The target is Protein DOWNSTREAM OF FLC, from Arabidopsis thaliana.

Target sequence: VGTPFHIEGSVYCDTCRFGFETIATQYIRGARVRIVCKDRVTLKSELVGVAVTGPDGKYKVAVRGDRQDQQCLAELVHSPLSRCQEADPGRSTATVILTRSNGAASTRHYANAMGFFRDEPLRGCAALRKRYLADGDNRAI

Starting binder sequence: DEEKKAYLKLMSPGERRVFYFKMNKIKKLKSKEAYKLAMKALKKFGKQQISSLDLFKEIDKILKKYN

Computed backbone of the complex, before any changes:
Amino acid sequence: VGTPFHIEGSVYCDTCRFGFETIATQYIRGARVRIVCKDRVTLKSELVGVAVTGPDGKYKVAVRGDRQDQQCLAELVHSPLSRCQEADPGRSTATVILTRSNGAASTRHYANAMGFFRDEPLRGCAALRKRYLADGDNRAI
Amino acid sequence: DEEKKAYLKLMSPGERRVFYFKMNKIKKLKSKEAYKLAMKALKKFGKQQISSLDLFKEIDKILKKYN
Repeated sequence: VGTPFHIEGSVYCDTCRFGFETIATQYIRGARVRIVCKDRVTLKSELVGVAVTGPDGKYKVAVRGDRQDQQCLAELVHSPLSRCQEADPGRSTATVILTRSNGAASTRHYANAMGFFRDEPLRGCAALRKRYLADGDNRAI
Repeated sequence: DEEKKAYLKLMSPGERRVFYFKMNKIKKLKSKEAYKLAMKALKKFGKQQISSLDLFKEIDKILKKYN
């Protein structure tokens, strides 16, 4: 029995449907997340944790055991925010690395943020896009 | 280089676009120190010690420090 991994992450409403966080992002309280690990050899899937985001849109999960032999993902389950319940396919899962053998010294691991799309973009999103991507989509790399 | 590619796979396509945008600015500084610090931050992100948002904030701090 070893010290568990402490996974942290966040769930946001993508208010402009950009596929990433901005200053206009609304973090979602009460969103549900699960951690699923799949054994690379047997291909068996295991639900290893569940969580609900707090007031700041962050969740924490403790997961036991070094899982070097597994591919682990955090996955969106549910958003309670009625105008923001469409999971972003590009951000509906996040890889979680649950092994100390990769040189990580901390017991705390930050999974990338996951997002739901708002039904309609907020006004001003076009201007906001310019602030983050310098005239839109010019970097398709 | 393969390490960098693995770290970038943890990002969404949108986040990668933001990352490349910021790294182009880092490269224009022509500073080995600024580039080294930015790559160090990417490594922290890749090892899940910081979030992608924190990574971008660190790069912005480097850009501000080195003009």

All structures and all gains, losses and neutral effects described here are computed estimates, not measurements.

Trial 1 made the replacements E15D and K25R in the binder's second helix, and predicted binding was greatly improved. The starting design had no reliable placement on the target, whereas this one docked with binder D15 in a salt bridge to target R91. Binder R25 made no lasting contact. The shorter acid was therefore the likelier contributor, although the replacements were not tested separately. This design became the current lead.

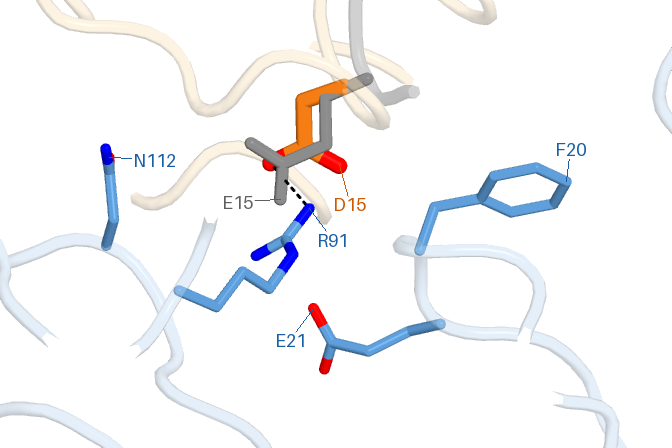
E15D beside target F20, E21, R91 and N112, with the old side chain in gray, the new one in orange and target residues in blue. In every panel, a dashed line is a polar contact in that particular model; the description keeps to bonds found in a majority of the models.

Trial 2 combined M11L, in the loop after the binder's first helix, with D60L in its fourth helix. The modelled interface deteriorated sharply, and both were discarded. Binder M11 had only grazed target N112, and binder D60 had no regular partner, yet the variant could not be placed with confidence. The contacts did not explain the loss.

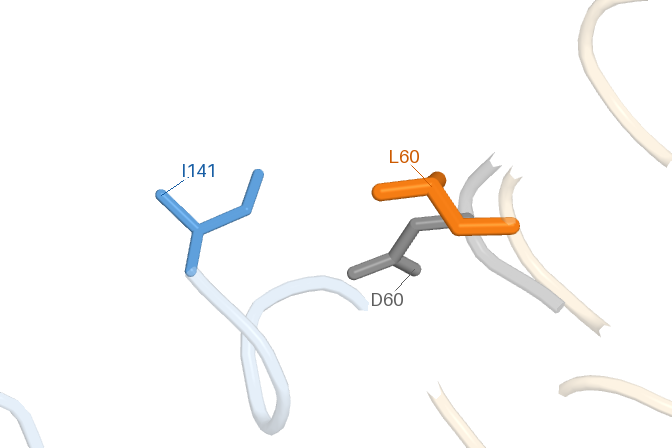
D60L shown with target I141.

Trial 3 paired Q49M, in the loop before the fourth helix, with L53N in that helix, giving a poorer predicted binder that was not kept. Binder position 49 brushed target Y110 with either side chain. Binder L53 had rested against target E21, while the more polar asparagine only skimmed E21 and Y27, so lost packing was a plausible cause. Contacts also shifted elsewhere: binder L10, for example, gained packing against target I97 but lost its backbone hydrogen bond to target N112.

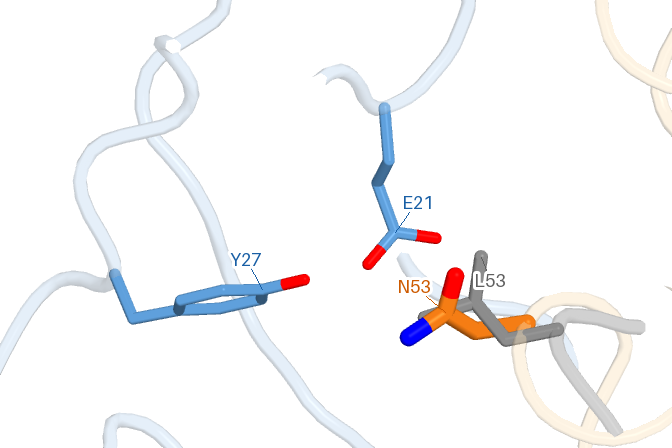
L53N shown with target E21 and Y27.

Trial 4 introduced R25H in the second helix and S51F in the loop before the fourth. Predicted binding was greatly reduced, leaving the current lead in place. Binder R25 had lacked a steady partner, and binder S51 had lightly touched target Y110. The variant had no dependable docking arrangement, perhaps because the loop could not accommodate an aromatic ring, though the histidine may also have mattered.

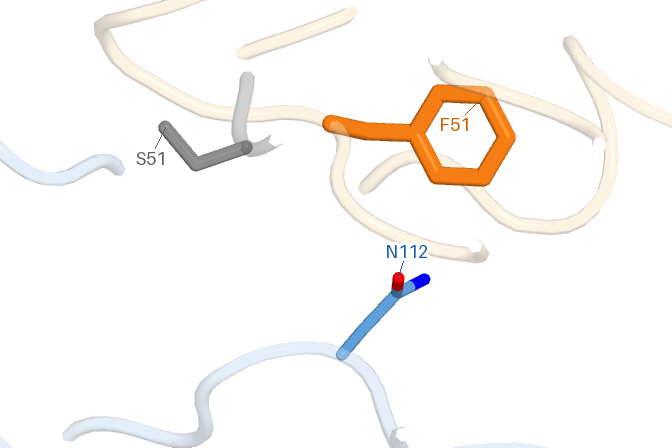
S51F near target N112, with the old binder laid onto the new pose.

Trial 5 brought E2K into the first helix and F19Y into the second, and predicted binding was slightly improved. Neither binder position held a persistent contact with the target before or after, so the small gain had no evident explanation at the interface. Both replacements were carried forward.

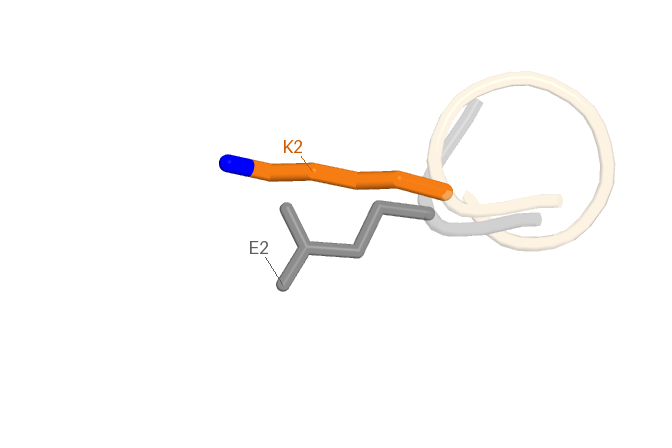
E2K, with no target residue close enough to be drawn.

In trial 6, G14W and N24R in the second helix and the loop replacement S51V produced a much poorer predicted binder, which was set aside. Binder G14 had lain just against target G19, F20 and R91, while binder N24 had no stable contact and S51 only a faint one. No convincing bound arrangement remained. Tryptophan may have crowded a place where glycine let the helix approach closely, but its effect was not isolated.

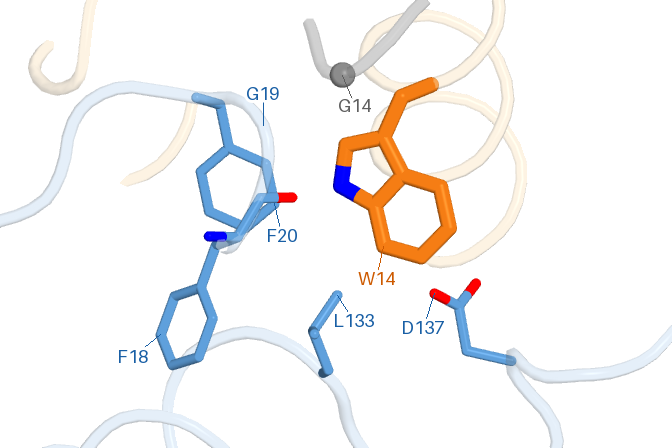
G14W shown with target F18, G19, F20, L133 and D137.

Trial 7 changed neighbors in the second helix with G14E and D15E. The modelled interface deteriorated greatly, and the current lead stood. Binder E14 now packed against target G19 and F20. Binder E15 kept the salt bridge to target R91 and added a hydrogen bond to target N112, but its negative charge lay close to that of target E21. Binder S12 also traded its hydrogen bond with target R91 for one to the backbone of target G19. Repulsion and rearrangement may have outweighed the added contacts.

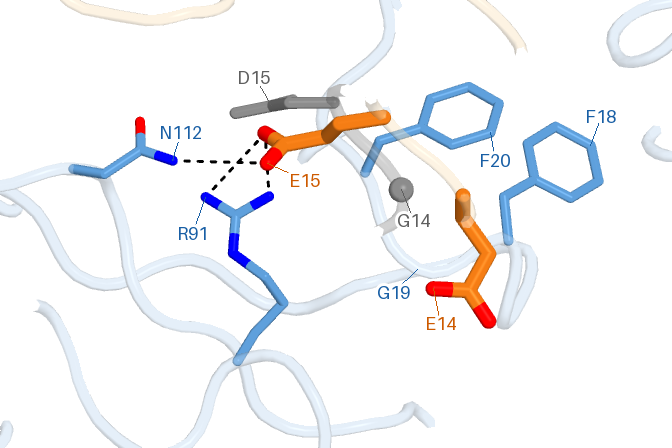
D15E and G14E shown with target F18, G19, F20, R91 and N112.

Trial 8 placed L10Y, G14E and G46A in the first, second and third helices, respectively. Predicted binding was reduced by a wide margin, and none was retained. Binder L10 had packed against target T95 and hydrogen-bonded through its backbone to target N112, while binder G14 had skirted target G19, F20 and R91, and binder G46 target I97. The variant's placement was uncertain. Each replacement added bulk near the target, so any of them could have spoiled the fit.

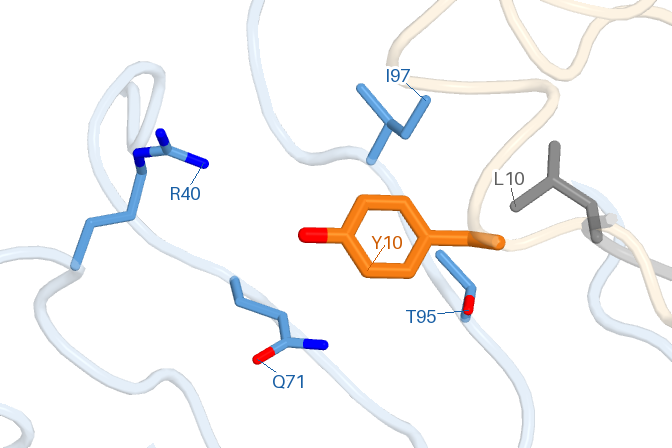
L10Y shown with target R40, Q71, T95 and I97.

Trial 9 tested G14Q with D15E and yielded a far poorer predicted binder, which was dropped. Binder Q14 lay against target G19, F20 and R139 and hydrogen-bonded to the R139 backbone. Binder E15 again bridged to target R91 while approaching target E21, and binder S12 again lost its bond to R91. Since neutral glutamine brought no rescue, charge at binder position 14 was unlikely to be the whole problem in trial 7. Bulk there, the longer acid at position 15, or both remained possible causes.

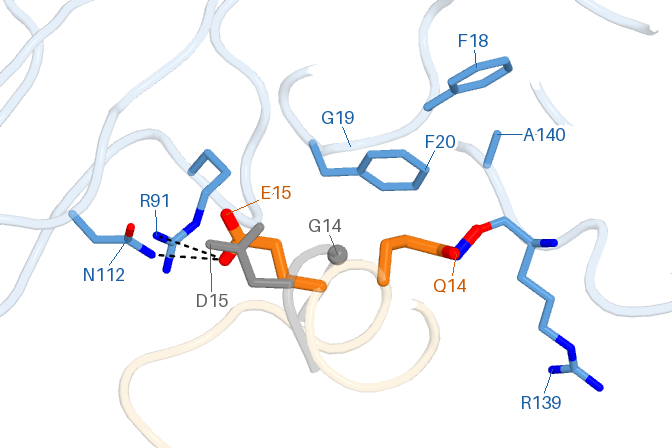
G14Q and D15E shown with target G19, F20, R91, N112 and R139.

Trial 10 joined F21V and K28R in the second helix to the loop replacement I50M, and the modelled interface improved. Binder F21 had packed against target L133 and D135, and valine kept only the L133 contact. Target D135 now formed a salt bridge with binder R28, where lysine had found no steady partner. The acid may have been better served by arginine than by an aromatic ring, although no replacement could be credited alone. Binder position 50 still only brushed target Y110. Elsewhere, binder R17 gained packing against target L133, and binder Q49 a hydrogen bond to the backbone of target R108. This variant became the current lead.

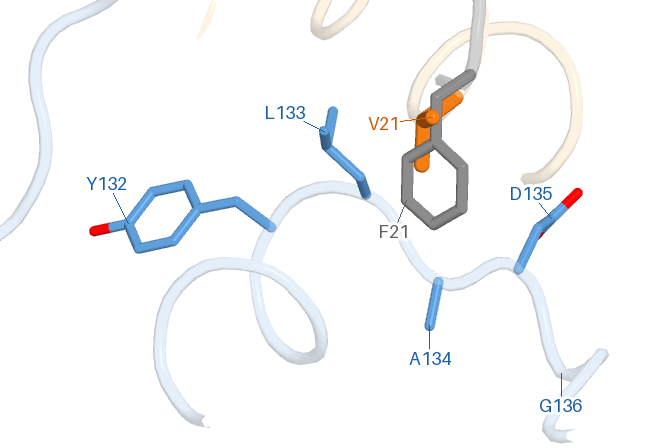
F21V shown with target Y132, L133, A134 and D135.

With V18S in the second helix and G46W in the third, trial 11 greatly reduced predicted binding and was not adopted. Binder V18 had sat against target F20, and binder G46 had just reached target I97. The variant lacked a trustworthy pose. Serine may have removed useful hydrophobic packing, or tryptophan may have obstructed a close approach.

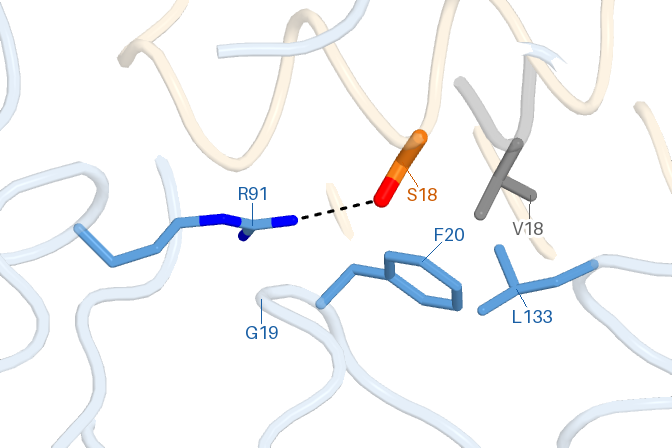
V18S shown with target G19, F20, R91 and L133.

Trial 12 altered two binder loops through S12D and Q48L. The modelled interface deteriorated severely, so the current lead was kept. Binder S12 had packed against and hydrogen-bonded to target R91. Binder Q48 had nestled among target V96, I97, H109 and Y110, with hydrogen bonds to the backbone of T95 and I97 and a main-chain pairing with Y110. Reliable docking disappeared. Leucine's side chain cannot make glutamine's hydrogen bonds, which offered a likely explanation, though the aspartate may have contributed despite the nearby arginine.

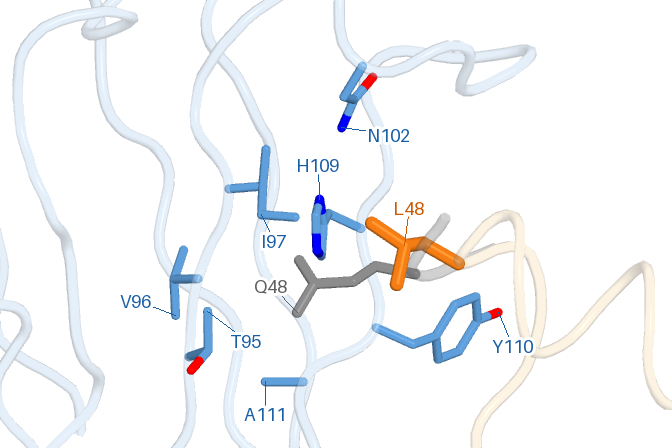
Q48L shown with target T95, V96, I97, H109 and Y110.

Trial 13 combined D15E with the loop replacement Q49E, and the result was a poorer predicted binder that went no further. Binder E15 retained the bridge to target R91 and added contacts with target F20 and N112, but once more approached target E21 while binder S12 lost its bond to R91. This time binder G14 was intact, suggesting that the longer acid drove that pattern. Binder Q49 had packed against target A104 and bonded to the backbone of target R108, whereas glutamate merely grazed target Y110. Either site could have accounted for the decline.

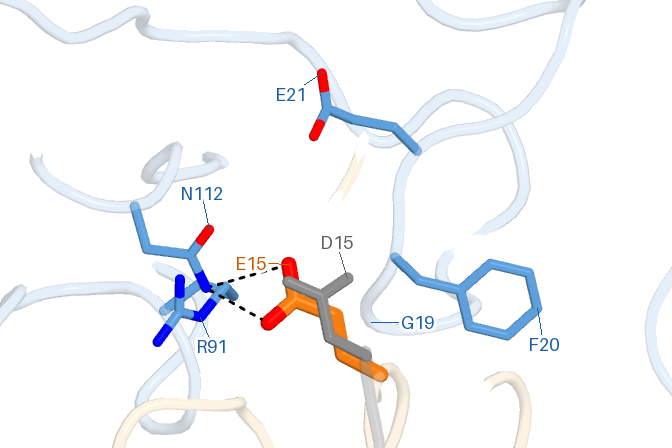
D15E shown with target G19, F20, E21, R91 and N112.

Trial 14 made V21I in the second helix and M50S in the loop before the fourth. Predicted binding was sharply reduced, and neither was kept. Binder V21 had rested on target L133 and binder M50 had made glancing contact with target Y110, but the variant had no well-defined placement. The contacts did not explain so large a loss, and size alone was an unlikely cause at position 21, where phenylalanine had been tolerated.

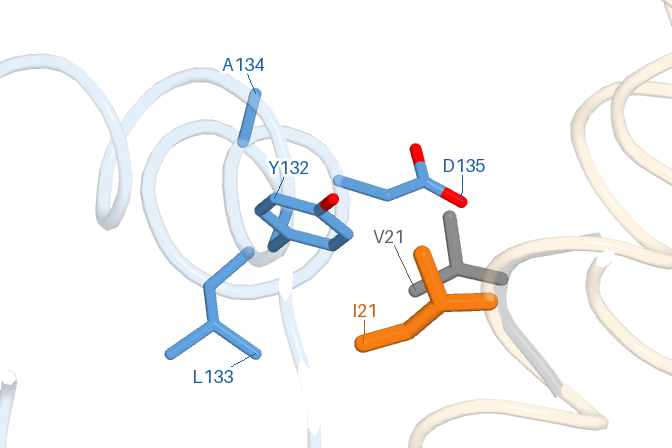
V21I shown with target Y132, L133, A134 and D135.

The best design overall came from trial 10 and carried E2K, E15D, F19Y, F21V, K25R, K28R and I50M. It was a far better predicted binder than the start, with a confidently modelled interface.

Final binder sequence: DKEKKAYLKLMSPGDRRVYYVKMNRIKRLKSKEAYKLAMKALKKFGKQQMSSLDLFKEIDKILKKYN

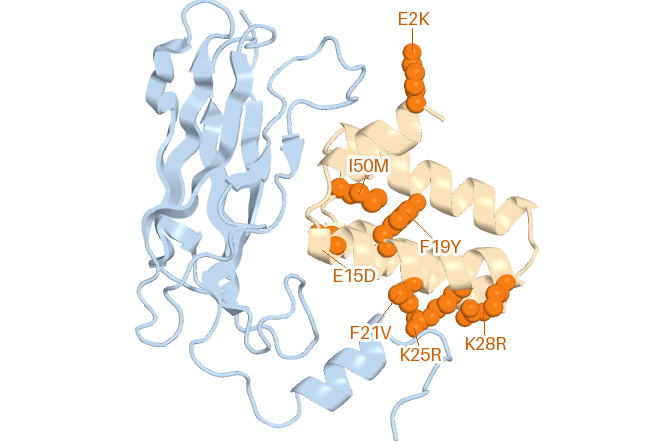
The whole final complex, with the target in pale blue, the binder in pale orange and side chains that differ from the start as orange spheres.

For this target, the predictions favored a binder that met target R91 with a short acid, D15, and a small hydrogen-bonding residue, S12. They favored glutamines at binder positions 48 and 49, bonding to the target's strand backbone at T95, I97 and R108. Aliphatic side chains supplied packing, with binder L10, V18, V21 and L53 against target T95, F20, L133 and E21, respectively, while binder R28 offered a positive charge to target D135.

The predictions disfavored designs with glutamate at binder position 15, near target E21, larger residues in place of binder G14 or G46, polar replacements for binder V18 or L53, or loss of either loop glutamine. Added contacts did not by themselves mean better predicted binding. Because every trial changed more than one residue, these preferences remained inferences from combined replacements.